The target is a bacterial ArsR family transcriptional regulator.

Target sequence: MINKRILDINKALSNATRINILKWLKDPEGNFPPHKDLGHFNDGVCGQNIQIKSGLSQPTISHYLSGMHRAGLLISTRHGKWTYFKRNEKVIKEYLNTLHQEL

Starting minibinder: GEREEMFRILVLEVEEGKEDGKSPQETKEDIKEFLFFYGNGDRNAMENAMADAMRYFRERGLEEEYNVLLAVAEDDPDLLAFVERALN

Structure prediction before any mutation:
């Protein structure tokens, strides 16, 4: 039975840019400049750097990031005034296992 | 522009929420999250985006979208006060 979480993830991954966000976040050091304020990628990449790499507008990236976070694919962490995003590896693994079992 | 794109995304969230069988409460929470990320966690940016969107929806007779945003505001007295002032 396909549940709400799976449908939310399917929608969140419905275009190349959203998939690319997950791929970029697999290797933050290889894909993004260092954060000036935080100095590390332990909690992921700030939303501004994701927007810059994507080349998309702020509303579009915010829509993608909120949908991906709502679906459980991303973990957000706030440091000061900035939000950082990293992959939720547990959810991604569960999603892939569910698709393997159900499809 | 970017404001008009934000308005279109809000309309999309309401329509997709209905298509997906979401309750009004679930759609409200999804919109709160989008606005929070859109404002990059800046309370003032979120408040202004909200007021701009509500004004846009009222001007175009988009009552359902307006009422969802009003419901978002009603959960937060300071936000409600802000949008009431901005829309009057």
């Amino acid at each position: 039975m396909i549940n709400k979480r799976i449908l939310d993830i399917n929608k969140a991954l419905s275009n190349a840019t959203r998939i690319n966000i997950l791929k970029w976040l697999k290797d933050p050091e290889g894909n993004f400049p260092p954060h000036k304020d935080l100095g590390h990628f332990n909690d992921g990449v700030c939303g501004q750097n994701i927007q810059i790499k994507s080349g998309l507008s702020q509303p579009t990236i915010s829509h993608y990031l909120s949908g991906m976070h709502r679906a459980g694919l991303l973990i957000s962490t706030r440091h000061g005034k900035w939000t950082y995003f990293k992959r939720n590896e547990k959810v991604i693994k569960e999603y892939l296992n569910t698709l393997h079992q159900e499809l | 522009g970017e404001r008009e794109e934000m308005f279109r995304i809000l309309v999309l969230e309401v329509e997709e929420g209905k298509e997906d069988g979401k309750s009004p409460q679930e759609t409200k929470e999804d919109i709160k999250e989008f606005l929070f990320f859109y404002g990059n966690g800046d309370r003032n940016a979120m408040e202004n985006a909200m007021a701009d969107a509500m004004r846009y929806f009222r001007e175009r007779g988009l009552e359902e979208e307006y009422n969802v945003l009003l419901a978002v505001a009603e959960d937060d007295p300071d936000l409600l006060a802000f949008v009431e002032r901005a829309l009057n």

All structures and outcomes here are computed predictions; none has been measured.

Problem 1. Does F37D leave predicted binding unchanged?

Solution. No, it falls sharply. In the parent, the best design so far, Phe37 on binder helix 2 rests against target Ser62, Leu65, Ser66, His69 and Phe85. With aspartate the binder cannot be placed reliably, probably because a small, charged group suits this partly hydrophobic patch poorly.

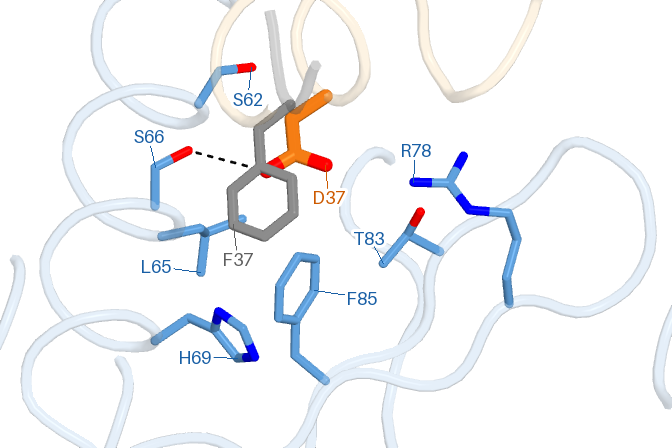
F37D, with the old side chain gray, the new one orange, and target residues including Leu65, His69 and Phe85 blue. Each close-up shows one of several predicted models, with close polar atoms joined by dashes; some don't hold up in repeat predictions, and the text doesn't count them.

Problem 2. Is modelled binding worse or better with F37S?

Solution. Far worse, again without a trustworthy bound structure. Serine is uncharged, so losing the large ring seems enough to undo the interface.

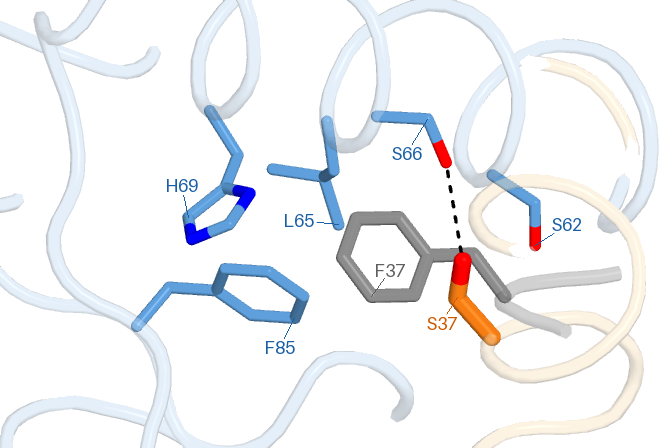
F37S beside target Ser62, Leu65, Ser66, His69 and Phe85.

Problem 3. Does E13M do anything to predicted binding at all?

Solution. Yes, it strengthens it, and this mutant becomes the parent. Glu13, on binder helix 1, hydrogen-bonds to target His63 and forms a salt bridge with target Arg70. Methionine trades both for packing against His63, suggesting that nonpolar contact is worth more here.

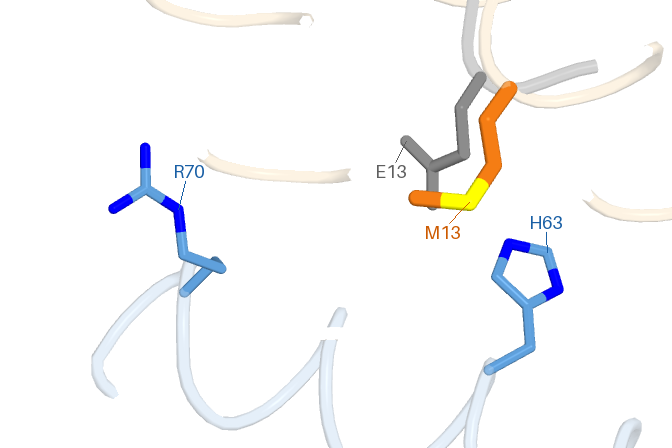
E13M with target His63 and Arg70.

Problem 4. Should we expect D20E to leave binding intact, or change it?

Solution. Expect a change for the worse. Asp20, on binder helix 1, only grazes target Lys11, while the longer glutamate makes a salt bridge with it. Losses elsewhere, including the bridge from binder Glu26 to target Lys4, may outweigh that gain.

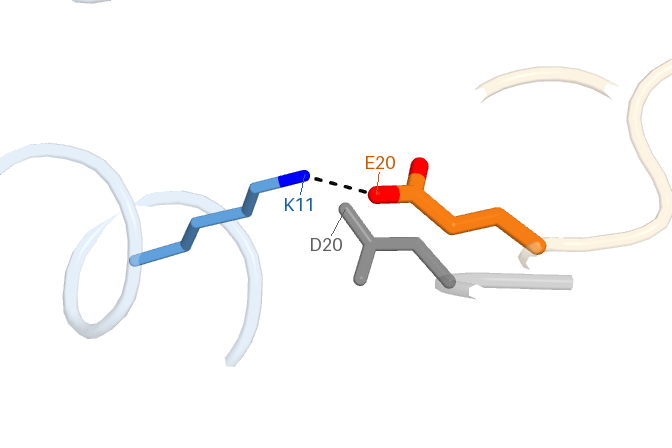
D20E next to target Lys11.

Problem 5. Would Y38T disrupt predicted binding?

Solution. Yes, severely. Tyr38, on binder helix 2, lies against target Gln58 and Pro59. Threonine keeps the backbone hydrogen bond to Gln58 but loses the packing, presumably because it is too short.

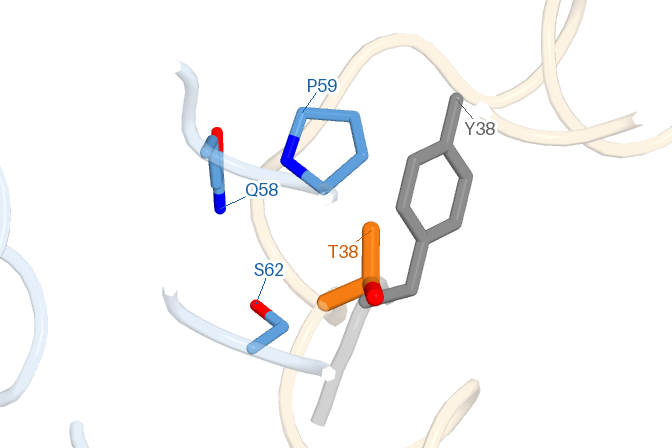
Y38T near target Gln58, Pro59 and Ser62.

Problem 6. Does M6F leave computed binding unchanged?

Solution. Yes, essentially, and the parent stays. Met6, on binder helix 1, only brushes target Pro59. Phenylalanine packs against that proline, but binder Glu5 stops doing so, and the changes may cancel.

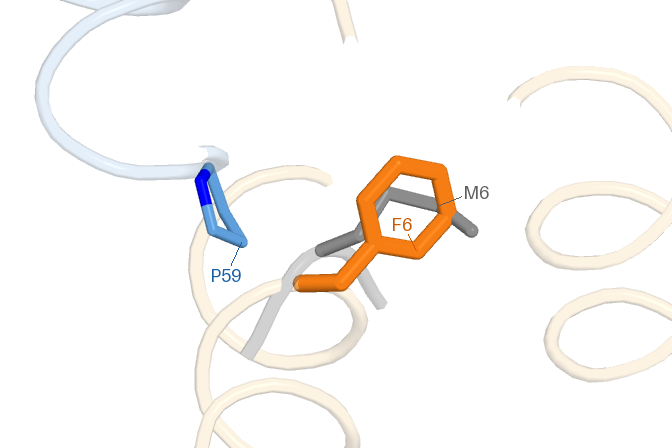
M6F beside target Pro59.

Problem 7. Is predicted binding worse or better with E4L?

Solution. Better, and the mutation joins E13M in the parent. Neither residue at this helix 1 position touches the target steadily, so direct contacts do not explain the gain. Elsewhere, binder Phe36 now meets target Arg78, among other shifts; leucine's strong preference for helices might act indirectly.

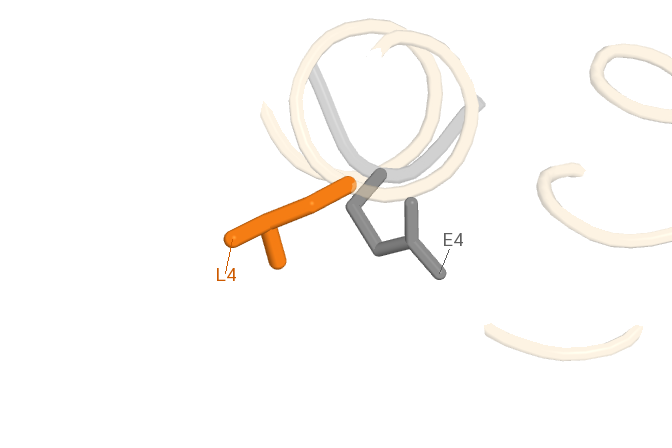
E4L, with no target residue near enough to draw.

Problem 8. Does F34T affect modelled binding at all?

Solution. Yes, it weakens it. Phe34, on binder helix 2, covers target Ser62 and His63. Threonine keeps the His63 contact and hydrogen-bonds to target Ser66, but loses Ser62. The new bond apparently cannot replace the ring.

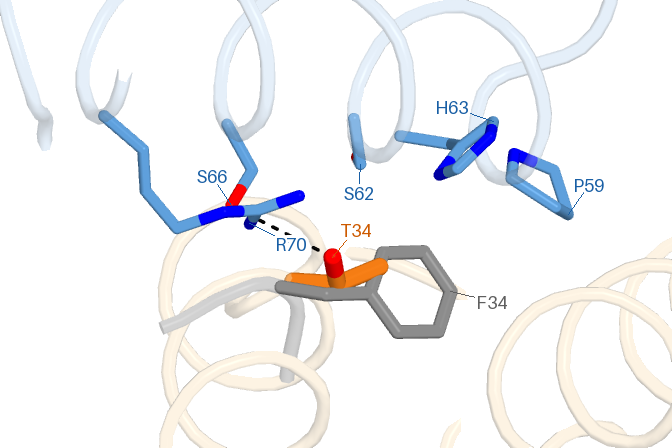
F34T among target Ser62, His63 and Ser66.

Problem 9. Should we expect F34L to preserve binding, or change it?

Solution. The prediction is a large change for the worse. Leucine also holds target His63 and loses target Ser62, without threonine's hydrogen bond to compensate. Hydrophobicity alone seems insufficient here.

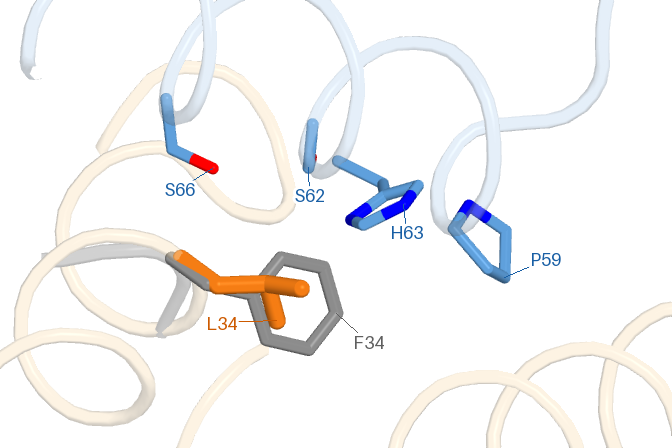
F34L with target Pro59, Ser62, His63 and Ser66.

Problem 10. Would F37M disrupt computed binding?

Solution. Yes, it weakens. Methionine reaches target Ser62, Ser66, His69 and Phe85, but gives up the ring's contacts with target Leu65, Ser76 and Thr83. A flexible nonpolar chain appears to fill this site only partly.

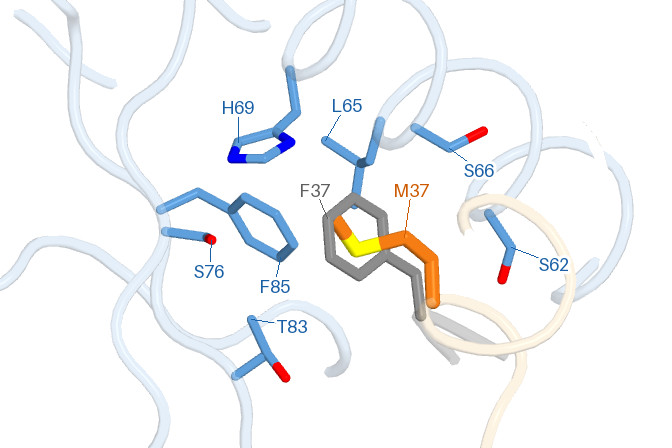
F37M amid target Leu65, His69, Ser76, Thr83 and Phe85.

Problem 11. Does F34Y leave predicted binding unchanged?

Solution. Yes, about the same, so the parent keeps Phe34. Tyrosine covers target Ser62 and His63 just as phenylalanine does. Set beside threonine and leucine, this points to the flat aromatic ring as the useful feature.

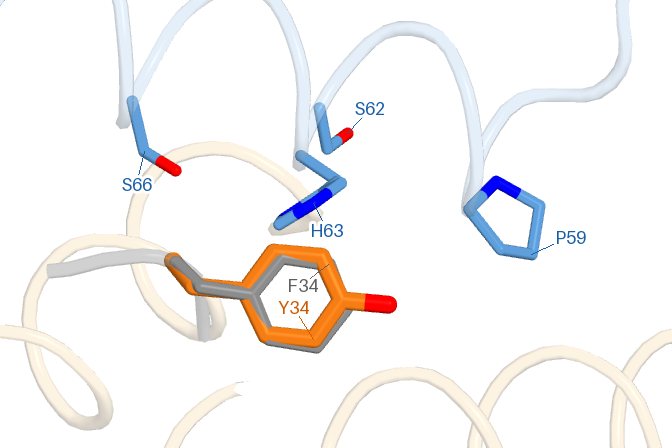
F34Y beside target Ser62 and His63.

Problem 12. Is modelled binding worse or better with I9N?

Solution. Far worse. Ile9, on binder helix 1, sits against target Pro59 and His63. Asparagine hydrogen-bonds to target Thr60 and His63 but leaves Pro59. Those bonds probably fail to repay the lost packing and the cost of stripping water from an amide.

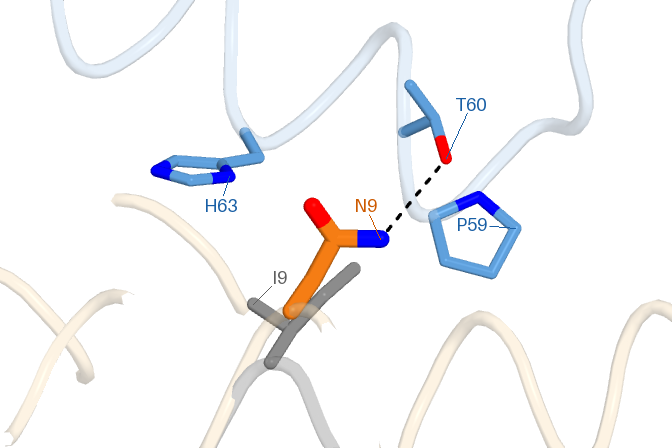
I9N with target Pro59, Thr60 and His63.

Problem 13. Does F37E do anything to predicted binding?

Solution. Yes, it weakens it greatly. Glutamate gains a salt bridge to target Arg78 and a hydrogen bond to target Thr83, yet abandons target Leu65, His69 and Phe85. Polar partners seem a poor exchange for covering that patch.

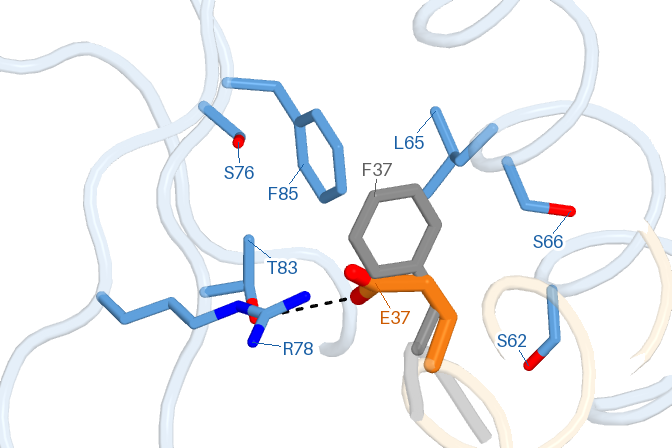
F37E among target Leu65, Arg78, Thr83 and Phe85.

Problem 14. Should we expect I9M to leave binding intact, or change it?

Solution. Expect it to weaken. Methionine retains target His63 but misses target Pro59, and binder Glu5 loses its hydrogen bond to target Thr60. Both replacements for binder Ile9 lose the proline, so its branched nonpolar shape likely matters.

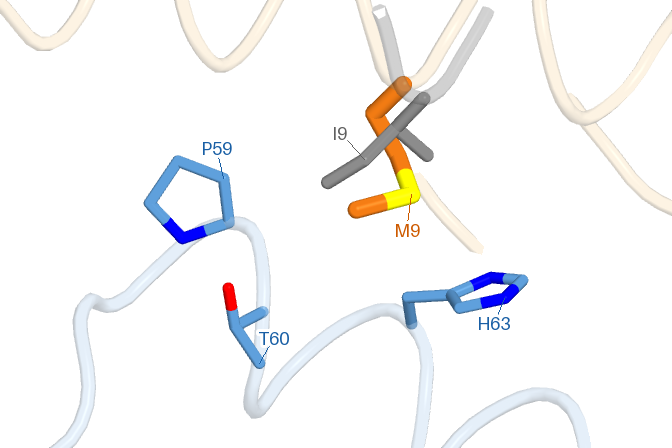
I9M near target Pro59, Thr60 and His63.

Problem 15. Would M6F disrupt predicted binding now that the parent carries E4L?

Solution. Yes, it does. Both side chains pack against target Pro59 here, so the ring may add little, while binder Glu5 loses Pro59 and binder Tyr38 loses its backbone hydrogen bond to target Gln58. A mutation that is neutral in one parent can be costly in another.

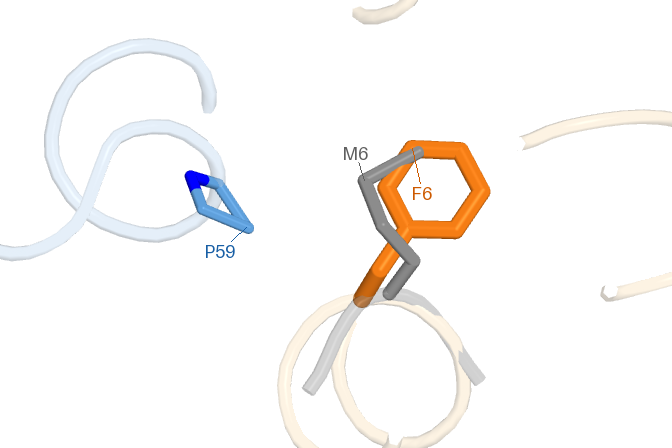
M6F with target Pro59.

Problem 16. Does G39R leave computed binding unchanged?

Solution. No, it goes up, and this mutant becomes the parent. Gly39, at the end of binder helix 2, has no lasting target contact. Arginine hydrogen-bonds to target Thr83 and the backbone of target Lys81, which binder Asn40 now also engages. These bonds evidently outweigh the nearby positive charge of target Arg78.

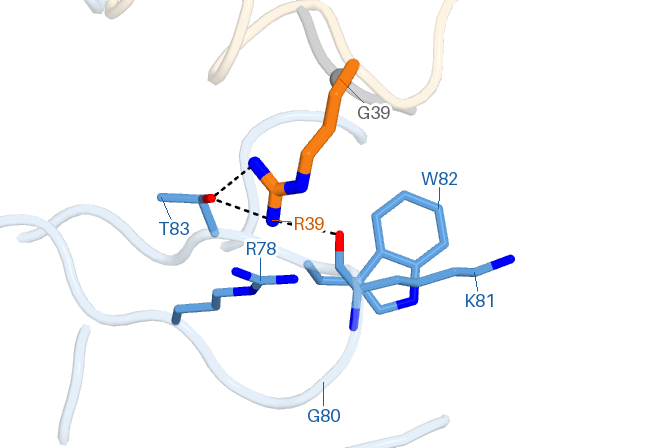
G39R alongside target Arg78, Lys81, Trp82 and Thr83.

Problem 17. Is predicted binding worse or better with Y38H?

Solution. Worse. Histidine keeps tyrosine's packing against target Gln58, Pro59 and Ser62 and adds a hydrogen bond to Ser62, so its own contacts do not explain the drop. The cost may lie nearby: binder Phe37 loses its backbone bond to Ser62, and binder Asn40 leaves target Trp82.

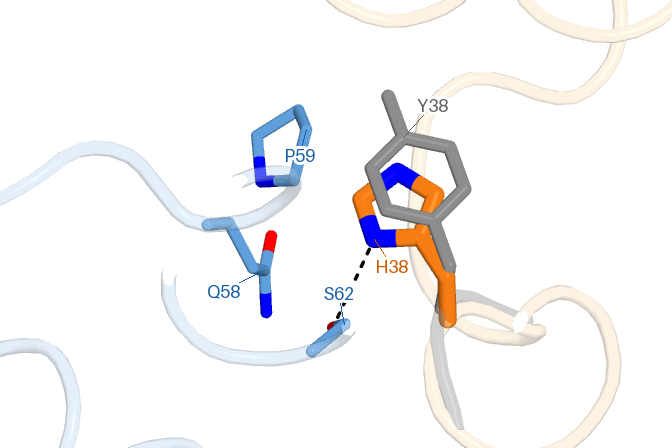
Y38H beside target Gln58, Pro59 and Ser62.

Problem 18. Does E5D do anything to modelled binding at all?

Solution. Not really, and the parent stays. On binder helix 1, the shorter aspartate keeps the hydrogen bond to target Ser57 and the contact with target Pro59. It loses the bond to target Thr60, which appears dispensable.

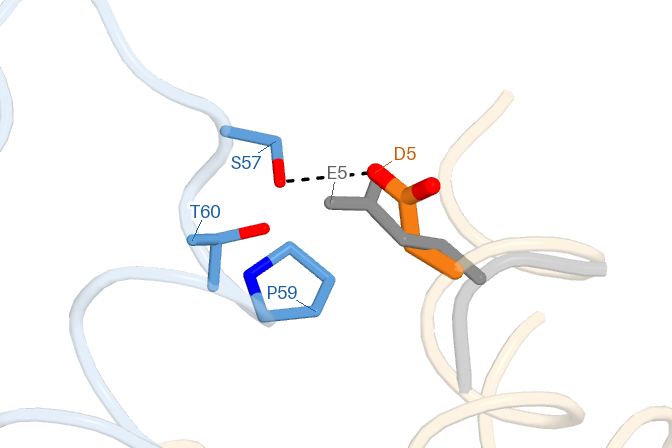
E5D with target Ser57, Pro59 and Thr60.

The best design is E4L+E13M+G39R, predicted to bind far better than the start, with a confidently modelled interface.

Final sequence: GERLEMFRILVLMVEEGKEDGKSPQETKEDIKEFLFFYRNGDRNAMENAMADAMRYFRERGLEEEYNVLLAVAEDDPDLLAFVERALN

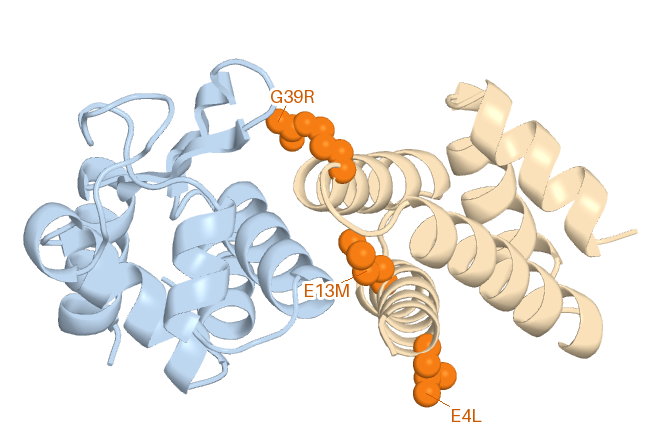
The final complex, with the target pale blue, the binder pale orange and the mutated side chains as orange spheres.

Against this target, the predictions favor an aromatic face on binder helix 2: phenylalanine at 37 over target Leu65, His69 and Phe85, phenylalanine or tyrosine at 34 against target Ser62 and His63, and tyrosine at 38 against target Gln58 and Pro59. On helix 1 they favor isoleucine at 9 and methionine at 13, together covering target Pro59 and His63, plus leucine at 4, outside the contact surface. Position 6 is best left as methionine.

Around this core, they favor arginine at binder position 39, reaching target Lys81 and Thr83, accept either acidic residue at 5, and prefer aspartate to glutamate at 20. They disfavor shrinking the aromatic side chains or making the core polar, even when doing so adds a hydrogen bond or salt bridge.